The starting design was a 117-residue nanobody that sat against a largely loop-built surface of its target, a peptidase S9 prolyl oligopeptidase catalytic domain-containing protein. All structures and binding outcomes described here were computed, not measured.

Target sequence: MELQIVRRLMPLSQDQWSTTYGPAGDGPFPAVMVLHGSEGPWSGWSHRNAVILAAHGFLAFPFSYSEGGNAWNAGHIRDCPLDRGVEALAALRAFNFSQSRVGVYGVSRGAEYALLMATLMAREGMSGLPDALAAHSPPDSICAAFDSRMYRDVGEADWRAWDAAERAWTWRGTHEGLLPTTPIEIEQYAGPLMLSHGTADTVWTVDMTRRLEQRLVDHGRNPSVHYYQGEDHIPRSVAENDHHQHLLAFFSEHLTDSALV

Starting nanobody: DVQLVESGGGVVQPGGSLRLSCVASGYDIDDMEMGWYRQAPGKEREKVAHIGFLDLTHYADSAKGRFTISRDESKNTVYLQMNSLRPEDTAAYYCRAFVMGIARAYWGQGTLVTVSS

Modelled complex:
């Protein structure tokens, strides 16, 4: 049996297409939208994550929520509409190669995006919520805009990746309710939720995920939570394998119509 | 810690070619995004080329069609092949790495490229 991962162009809007990765064949496949962090859509990190999911039977869609990339060119996280994620998720659900149940996986600022989008959709009673949501290294509150031009040399430079005067997100054309330090009320989302975090994360402390977990438990939710002892922002080597096993098991459990052994 | 060492700069006539190298140590280049930047005297540092995960590449408009970024994992090295060089390509060229796992950027020392007749 030959294993192949193929790219498929998915219509996202009129005159706009987006790349997906998936198994060869007609499907349909369980599907996951993948959200990048501050590294931006041109980094290839979300595409790498999408290929990993595709190698395990998922249709994976690395959605670019920031215009023009982040770490490379003009790729700020500033005024990024969370509405576009709702539209992109709906496009994935309607794609011929996708089963009707779709998940979302976000890392870092993409985890923030995923949690906020699901929270806002749930708060407004919208249909089409993620059928399962996984967030790695999320913050527990809304963060300020990210300006990639503010990166400086490590060690000697006074640097800030975040611009407190600017807003990262919009919803329905406004920043209302999306100010930095506002708690992310993820308990509004009642679907399956996985959280994960490295205990030695130097970018966003593990306490952010611990507070999210506590918030969820306090509101009667039962998230699947994984802490990677000694890992930084992104798990490496053995811990990365553990993370992928948790992620794949989570999506297999919640996105497929039957759990086959 | 990550260290980047560039080499391959020099003096070349218009229309000539150079290949810049950036050797990384302290981290595997398969776990980095790598890029080339340049700075001409009196100008701001500008992006030239970028290679990310899955070898996804992006080029500044001024470099498209003339420059090629690539990497060799066995040597932990990123290259910039510069063809059809022009006087306006004269600059100090810097290698940059972004280490995803810790969200940090590192720079090399730079290598000088001079294009003149």
């Amino acid at each position: 049996m030959e294993l192949q991962i193929v790219r498929r162009l998915m219509p996202l809007s009129q005159d706009q297409w987006s790349t997906t990765y998936g198994p060869a064949g007609d499907g349909p496949f369980p599907a996951v939208m993948v959200l990048h962090g501050s590294e931006g859509p041109w980094s290839g990190w979300s595409h790498r994550n999408a290929v990993i999911l595709a190698a395990h039977g998922f249709l994976a869609f690395p959605f670019s929520y920031s215009e023009g990339g982040n770490a490379w060119n003009a790729g700020h996280i500033r005024d990024c509409p969370l509405d576009r994620g709702v539209e992109a998720l709906a496009a994935l659900r309607a794609f011929n190669f996708s089963q009707s149940r779709v998940g979302v996986y976000g890392v870092s600022r993409g985890a923030e995006y995923a949690l906020l989008m699901a929270t806002l959709m749930a708060r407004e009673g919208m249909s089409g919520l993620p059928d399962a949501l996984a967030a790695h290294s999320p913050p527990d509150s809304i963060c300020a805009a990210f300006d990639s031009r503010m990166y400086r040399d490590v060690g000697e430079a006074d640097w800030r990746a975040w611009d407190a005067a600017e807003r990262a997100w919009t919803w329905r054309g406004t920043h209302e309710g999306l100010l930095p330090t506002t708690p992310i009320e993820i308990e509004q989302y009642a679907g399956p939720l996985m959280l994960s975090h490295g205990t030695a994360d130097t970018v966003w402390t593990v306490d952010m995920t611990r507070r999210l977990e506590q918030r969820l438990v306090d509101h009667g939710r039962n998230p699947s939570v994984h802490y990677y002892q000694g890992e930084d922002h992104i798990p490496r080597s053995v811990a990365e394998n553990d993370h992928h096993q948790h992620l794949l098991a989570f999506f297999s459990e919640h996105l497929t119509d039957s759990a086959l052994v | 810690d990550v260290q980047l060492v560039e080499s391959g700069g020099g003096v070349v006539q218009p229309g000539g070619s150079l290949r810049l190298s950036c050797v990384a140590s302290g981290y595997d280049i398969d776990d980095m995004e790598m890029g080339w930047y340049r700075q001409a005297p009196g100008k701001e540092r500008e992006k030239v080329a970028h290679i990310g995960f899955l070898d996804l590449t992006h080029y500044a408009d001024s470099a498209k069609g003339r420059f090629t970024i690539s990497r060799d994992e066995s040597k932990n090295t990123v290259y910039l092949q510069m063809n059809s060089l022009r006087p306006e390509d004269t600059a100090a060229y810097y290698c940059r790495a972004f280490v995803m796992g810790i969200a940090r950027a590192y720079w090399g020392q730079g290598t000088l490229v001079t294009v003149s007749s």

Residues are numbered sequentially along each chain, not by an antibody scheme. In the binder's CDR2 loop, Phe53, Leu54 and Leu56 lay along the target from Ser43 to Arg48. Binder Tyr37, Lys47, His50 and His58 gathered around target Trp72. CDR3 reached target Glu39, Trp45, Tyr151 and the stretch from Asp232 to Ile234, while CDR1 met target Ser43 and Arg236. This design was the first lead, and each mutant was made from, and compared with, the current lead.

Carrying H58M in CDR2, the binder formed a predicted interaction that roughly matched that of the current lead. Histidine had touched target Trp42 and Trp72, whereas methionine kept only Trp72, and binder Leu56 lost target His47. These losses apparently cost little, but with nothing gained, His58 stayed.

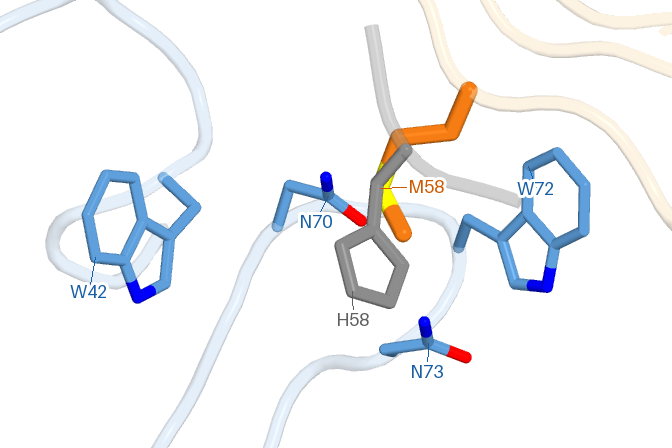
H58M beside target Trp42 and Trp72, with the old side chain in gray, the new one in orange and target residues in blue. Dashes in these pictures mark polar contacts in a single prediction; the discussion ignores those that don't recur across predictions.

The CDR2 mutation L54N was flagged as probably looser than the current lead. Leucine had rested against target His47 and Arg48, but the polar asparagine only grazed them, and binder Leu56 again lost His47. The patch seemed to prefer a nonpolar partner, and Leu54 was retained.

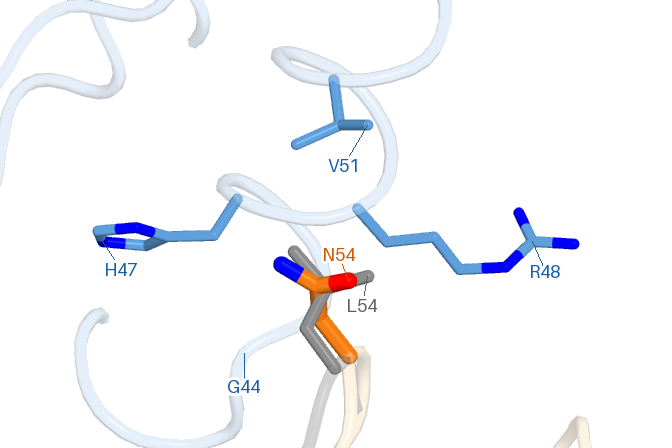
L54N near target Gly44, His47, Arg48 and Val51.

When H50Y and L56S in CDR2 were combined with R96A and R104Y in CDR3, predicted binding fell sharply. Binder His50 had contacted target Trp72 and Leu56 had contacted target His47, while the arginines made little or no contact. The mutant could not be placed reliably on the target and was discarded, with no single mutation identifiable as the cause.

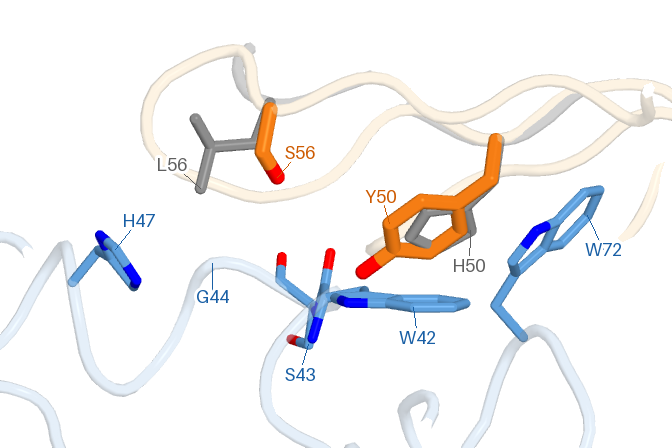
H50Y and L56S, laid onto the earlier design's pose, near target Trp42, His47 and Trp72.

With L56P in CDR2, the modelled interaction was far weaker than that of the current lead. Leucine had leaned on target His47, and no dependable binding arrangement emerged for the mutant. Proline restricts the backbone and may have distorted the loop, and the mutation was dropped.

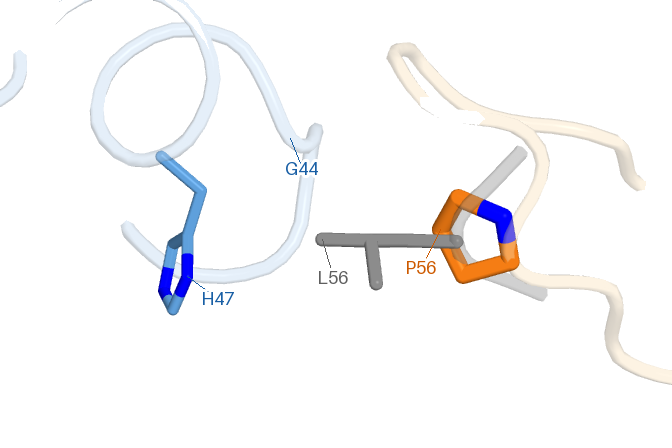
L56P near target Gly44 and His47.

A mutant combining E33T in CDR1, F53L in CDR2, and F98P and M100F in CDR3 was predicted to be much looser than the current lead. Binder Glu33 and Phe53 had hydrogen-bonded to target Ser43, Phe98 had met target Tyr151, and Met100 had touched target Glu39, Trp45 and Ile234. With all three loops altered and the resulting pose uncertain, the effects could not be separated. None of these mutations was kept.

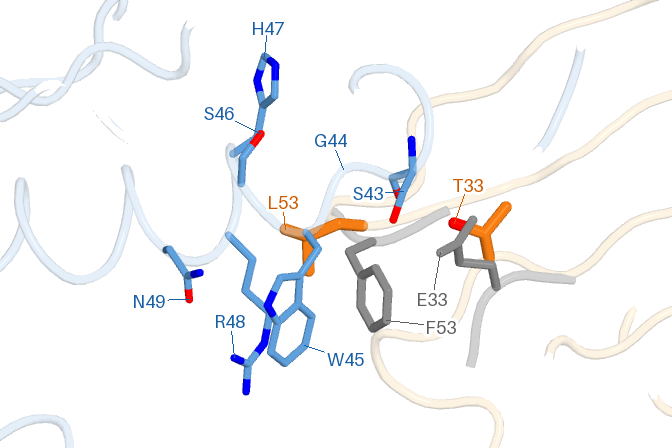
E33T and F53L, overlaid on the earlier design's pose, near target Ser43, Gly44, Trp45 and Arg48.

Making F53S alone sent predicted binding steeply down. Phenylalanine had covered target Gly44, Trp45 and Arg48 while its backbone bonded to that of Ser43. The mutant had no trustworthy pose. Since serine could in principle make the same backbone bond, the missing ring was the likelier cause, and Phe53 remained.

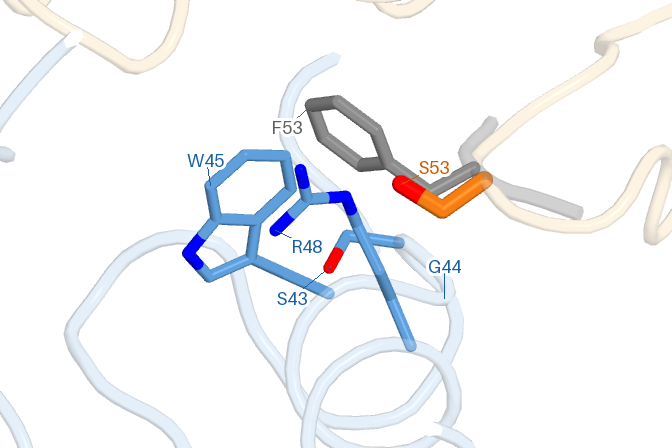
F53S near target Ser43, Gly44, Trp45 and Arg48.

Carrying L56F, the binder formed a stronger predicted interaction than the current lead. Phenylalanine kept leucine's contact with target His47 and extended to Trp42 and Gly44, suggesting that a broad ring covered this surface better. Nearby, binder His50 gained contact with target Asn70 and binder His58 hydrogen-bonded to it, although Phe53 lost target Arg48 and His58 lost target Trp42. This mutant became the current lead.

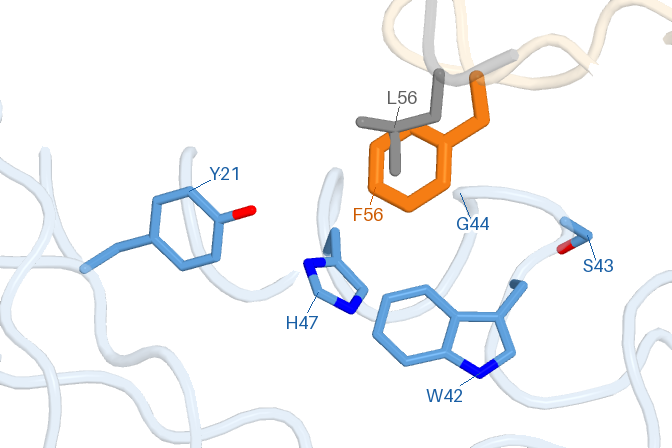
L56F among target Trp42, Gly44 and His47.

G101S in CDR3 was flagged as probably tighter than the current lead. Glycine had made a backbone hydrogen bond to target His233. Serine bonded to the backbones of both His233 and Ile234, as glycine had in the starting design, and also nestled against target Ile234 and Arg236. Its small side chain plausibly filled unused space, and G101S was carried forward.

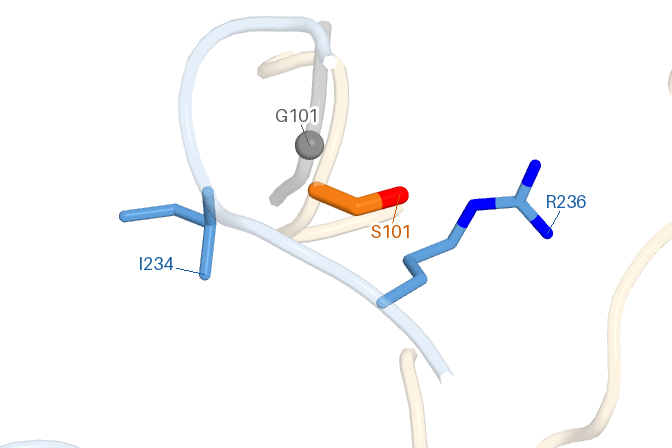
G101S beside target Ile234 and Arg236.

When L54D was introduced in CDR2, computed binding dropped greatly. An acid might seem a good partner for target His47 and Arg48, which leucine had touched, but the mutant found no reliable placement and was rejected. As with asparagine, losing nonpolar surface probably hurt, and partly burying a charge may have added to the cost.

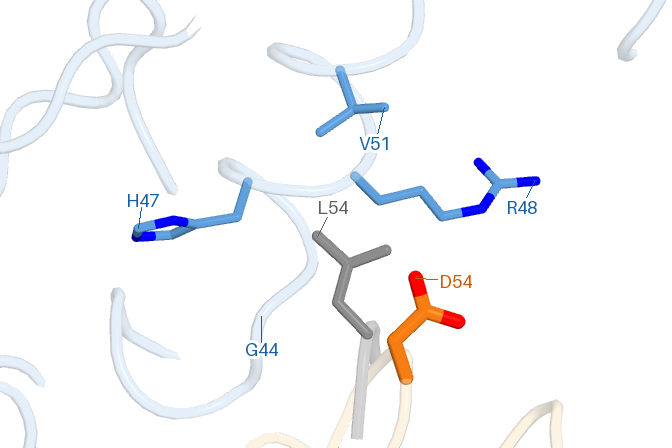
L54D near target His47, Arg48 and Val51.

With M100I in CDR3, the predicted interaction was about as strong as that of the current lead. Isoleucine met target Glu39 and Trp45 just as methionine had, although binder Tyr37 lost target Trp72 and binder Lys47 lost target Asn73. Either hydrophobic side chain appeared to serve, and the lead was unchanged.

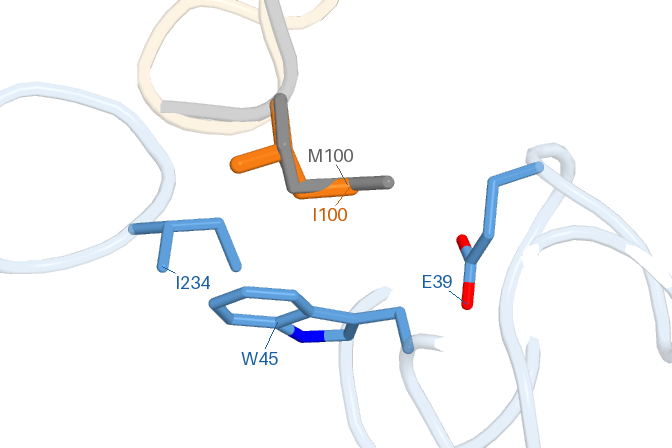
M100I near target Glu39, Trp45 and Ile234.

Y27W in CDR1, together with R96H, M100I and A103Y in CDR3, gave a mutant predicted to be tighter than the current lead. Binder Trp27 preserved the contact with target Arg236, and Ile100 preserved those with target Glu39 and Trp45. His96 settled against target Arg152, which arginine had only brushed. Where alanine had scarcely reached target Val203, Tyr103 lay against target Ser108, Val203 and His233 and hydrogen-bonded to Glu39.

Elsewhere, binder Phe98, Ala105 and Trp107 gained contacts with target Glu39, Tyr151 and Arg152, respectively, while binder Glu33, Tyr37 and His50 lost target Ala71, Trp72 and Asn70. Tyrosine's reach and hydroxyl offered an attractive explanation, but no mutant isolated A103Y. All four mutations entered the current lead as a group.

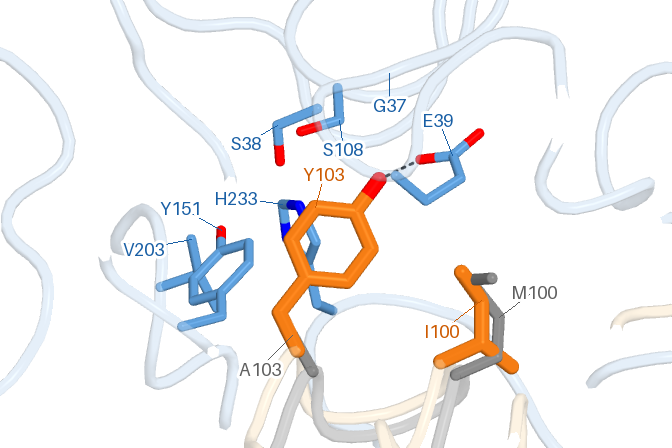
A103Y and M100I among target Glu39, Ser108, Val203 and His233.

On making L54I in CDR2, expected binding stayed about level. Isoleucine maintained the contacts with target His47 and Arg48, and binder Tyr37 regained target Trp72. Set beside the asparagine and aspartate mutants, this suggested that hydrophobicity mattered more here than exact branching. The lead kept leucine.

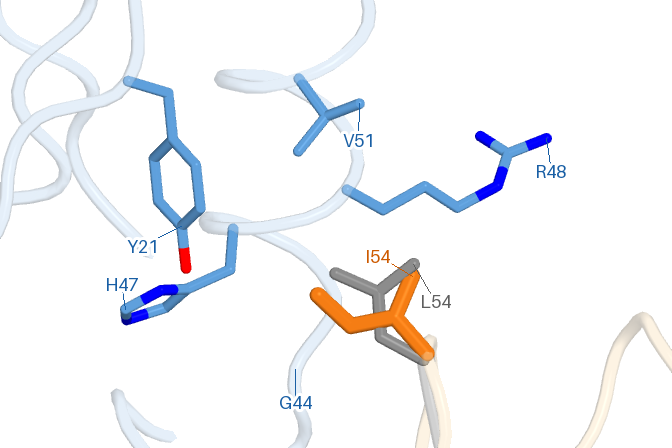
L54I near target His47, Arg48 and Val51.

Carrying D31L in CDR1, the binder formed a weaker predicted interaction than the current lead. Aspartate had lain at the fringe of target Arg236, whereas leucine found no consistent partner. Binder His58 also lost target Trp42, and Tyr103 lost target Ser108. The acid may have supplied an electrostatic attraction despite its slight contact, and it was retained.

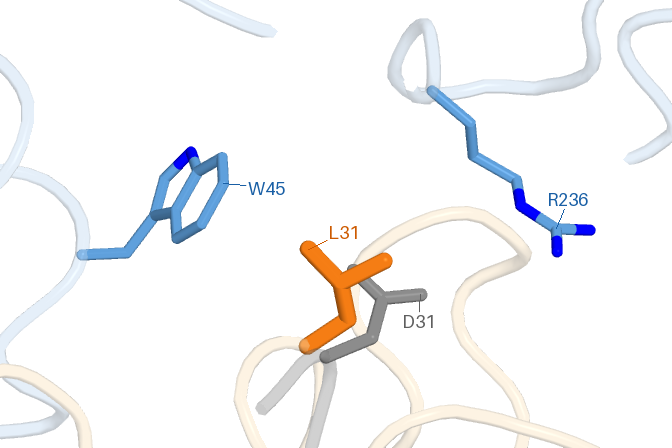
D31L with target Trp45 and Arg236.

G52F in CDR2 was flagged as probably far looser than the current lead. Glycine had skimmed target Ser43, and the bulky ring merely skimmed target Trp42. Meanwhile, binder Tyr37, Phe56 and His58 lost target Arg152, Gly44 and Trp42, respectively. The ring seemed to disturb the loop's seating without compensation, so the mutant was set aside.

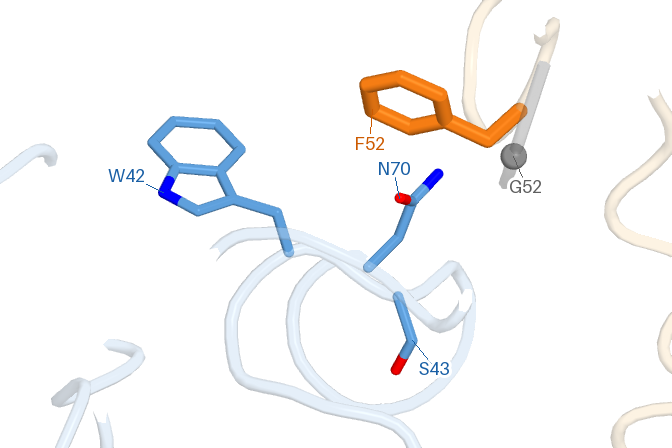
G52F near target Trp42, Ser43 and Asn70.

When F53M was made in CDR2, predicted binding declined severely. Methionine kept the backbone bond to target Ser43 and the contacts with Gly44 and Trp45, so the local contacts did not explain the fall. Farther away, binder Tyr37, Tyr103 and Ala105 lost target Arg152, Ser108 and Tyr151. Together with F53S, this hinted that a rigid aromatic ring helped seat the binder. Phe53 stayed.

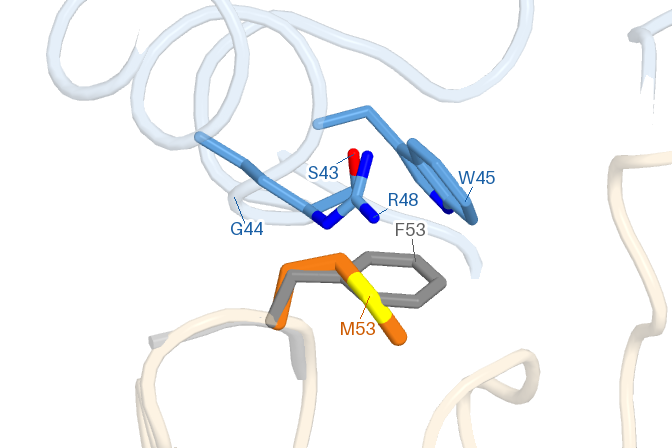
F53M beside target Ser43, Gly44 and Trp45.

With G52N, the computed interaction was much weaker than that of the current lead. Unlike glycine, asparagine pressed against target Ser43 and hydrogen-bonded to the backbone of target Trp42, and binder Phe53 gained further contact with Ser43. However, binder Phe56 lost target Gly44 and His47, and His58 lost Trp42. Both replacements of Gly52 thus appeared to crowd their neighbors, and glycine was kept.

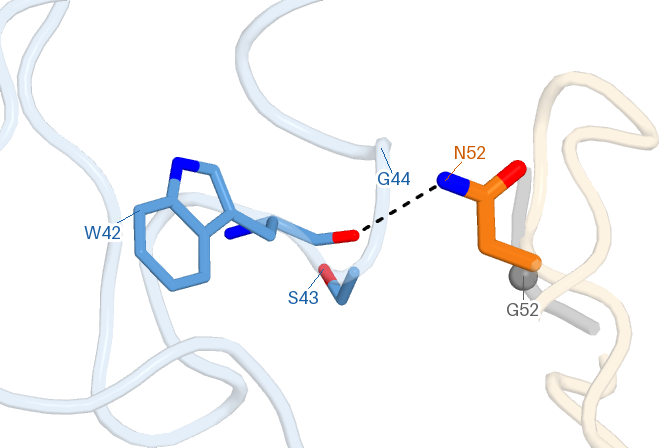
G52N near target Trp42, Ser43 and Gly44.

The CDR3 reversion S101G was predicted to be looser than the current lead. Glycine preserved the backbone bonds to target His233 and Ile234 but gave up serine's close fit against Ile234 and Arg236. Binder His58 also lost target Trp72, and Ala105 lost target Tyr151. This supported the inference that serine helped through its side chain, and Ser101 remained.

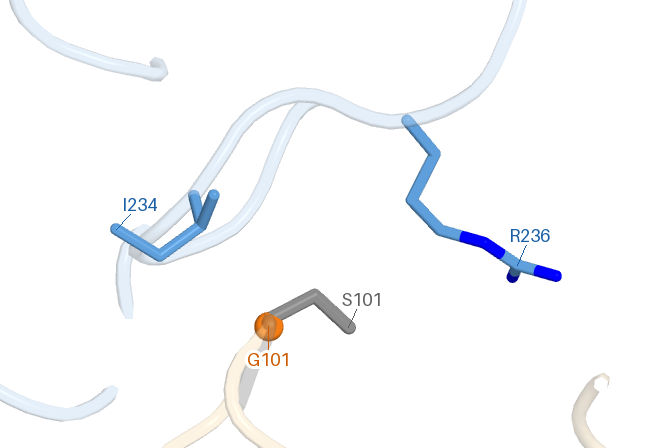
S101G beside target Ile234 and Arg236.

The best design overall carried Y27W, L56F, R96H, M100I, G101S and A103Y. It was predicted to bind far better than the starting nanobody, and its interface was modelled with confidence.

Final nanobody: DVQLVESGGGVVQPGGSLRLSCVASGWDIDDMEMGWYRQAPGKEREKVAHIGFLDFTHYADSAKGRFTISRDESKNTVYLQMNSLRPEDTAAYYCHAFVISIYRAYWGQGTLVTVSS

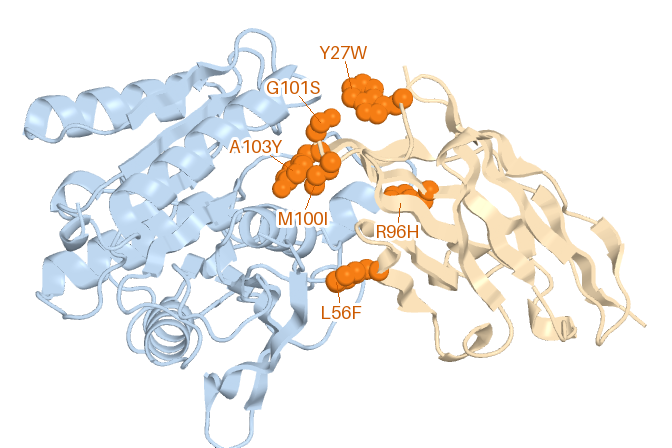
The final complex, with the target in pale blue, the binder in pale orange and side chains that differ from the start as orange spheres.

Against this target, the predictions favored a CDR2 with glycine at 52, phenylalanine at 53 and 56, and leucine or isoleucine at 54, covering the region from target Ser43 to Arg48. Binder Lys47, His50 and His58 flanked target Trp72, with methionine tolerated at 58. In CDR3, they favored methionine or isoleucine at 100 and serine at 101, against target Ile234 and Arg236. Binder Trp27, His96 and Tyr103 were favored as a set with Ile100, the tyrosine bonding to target Glu39. The changes to avoid were asparagine or aspartate at 54, proline at 56, loss of the ring at 53, enlargement of Gly52, leucine in place of Asp31, and removal of the side chain at 101.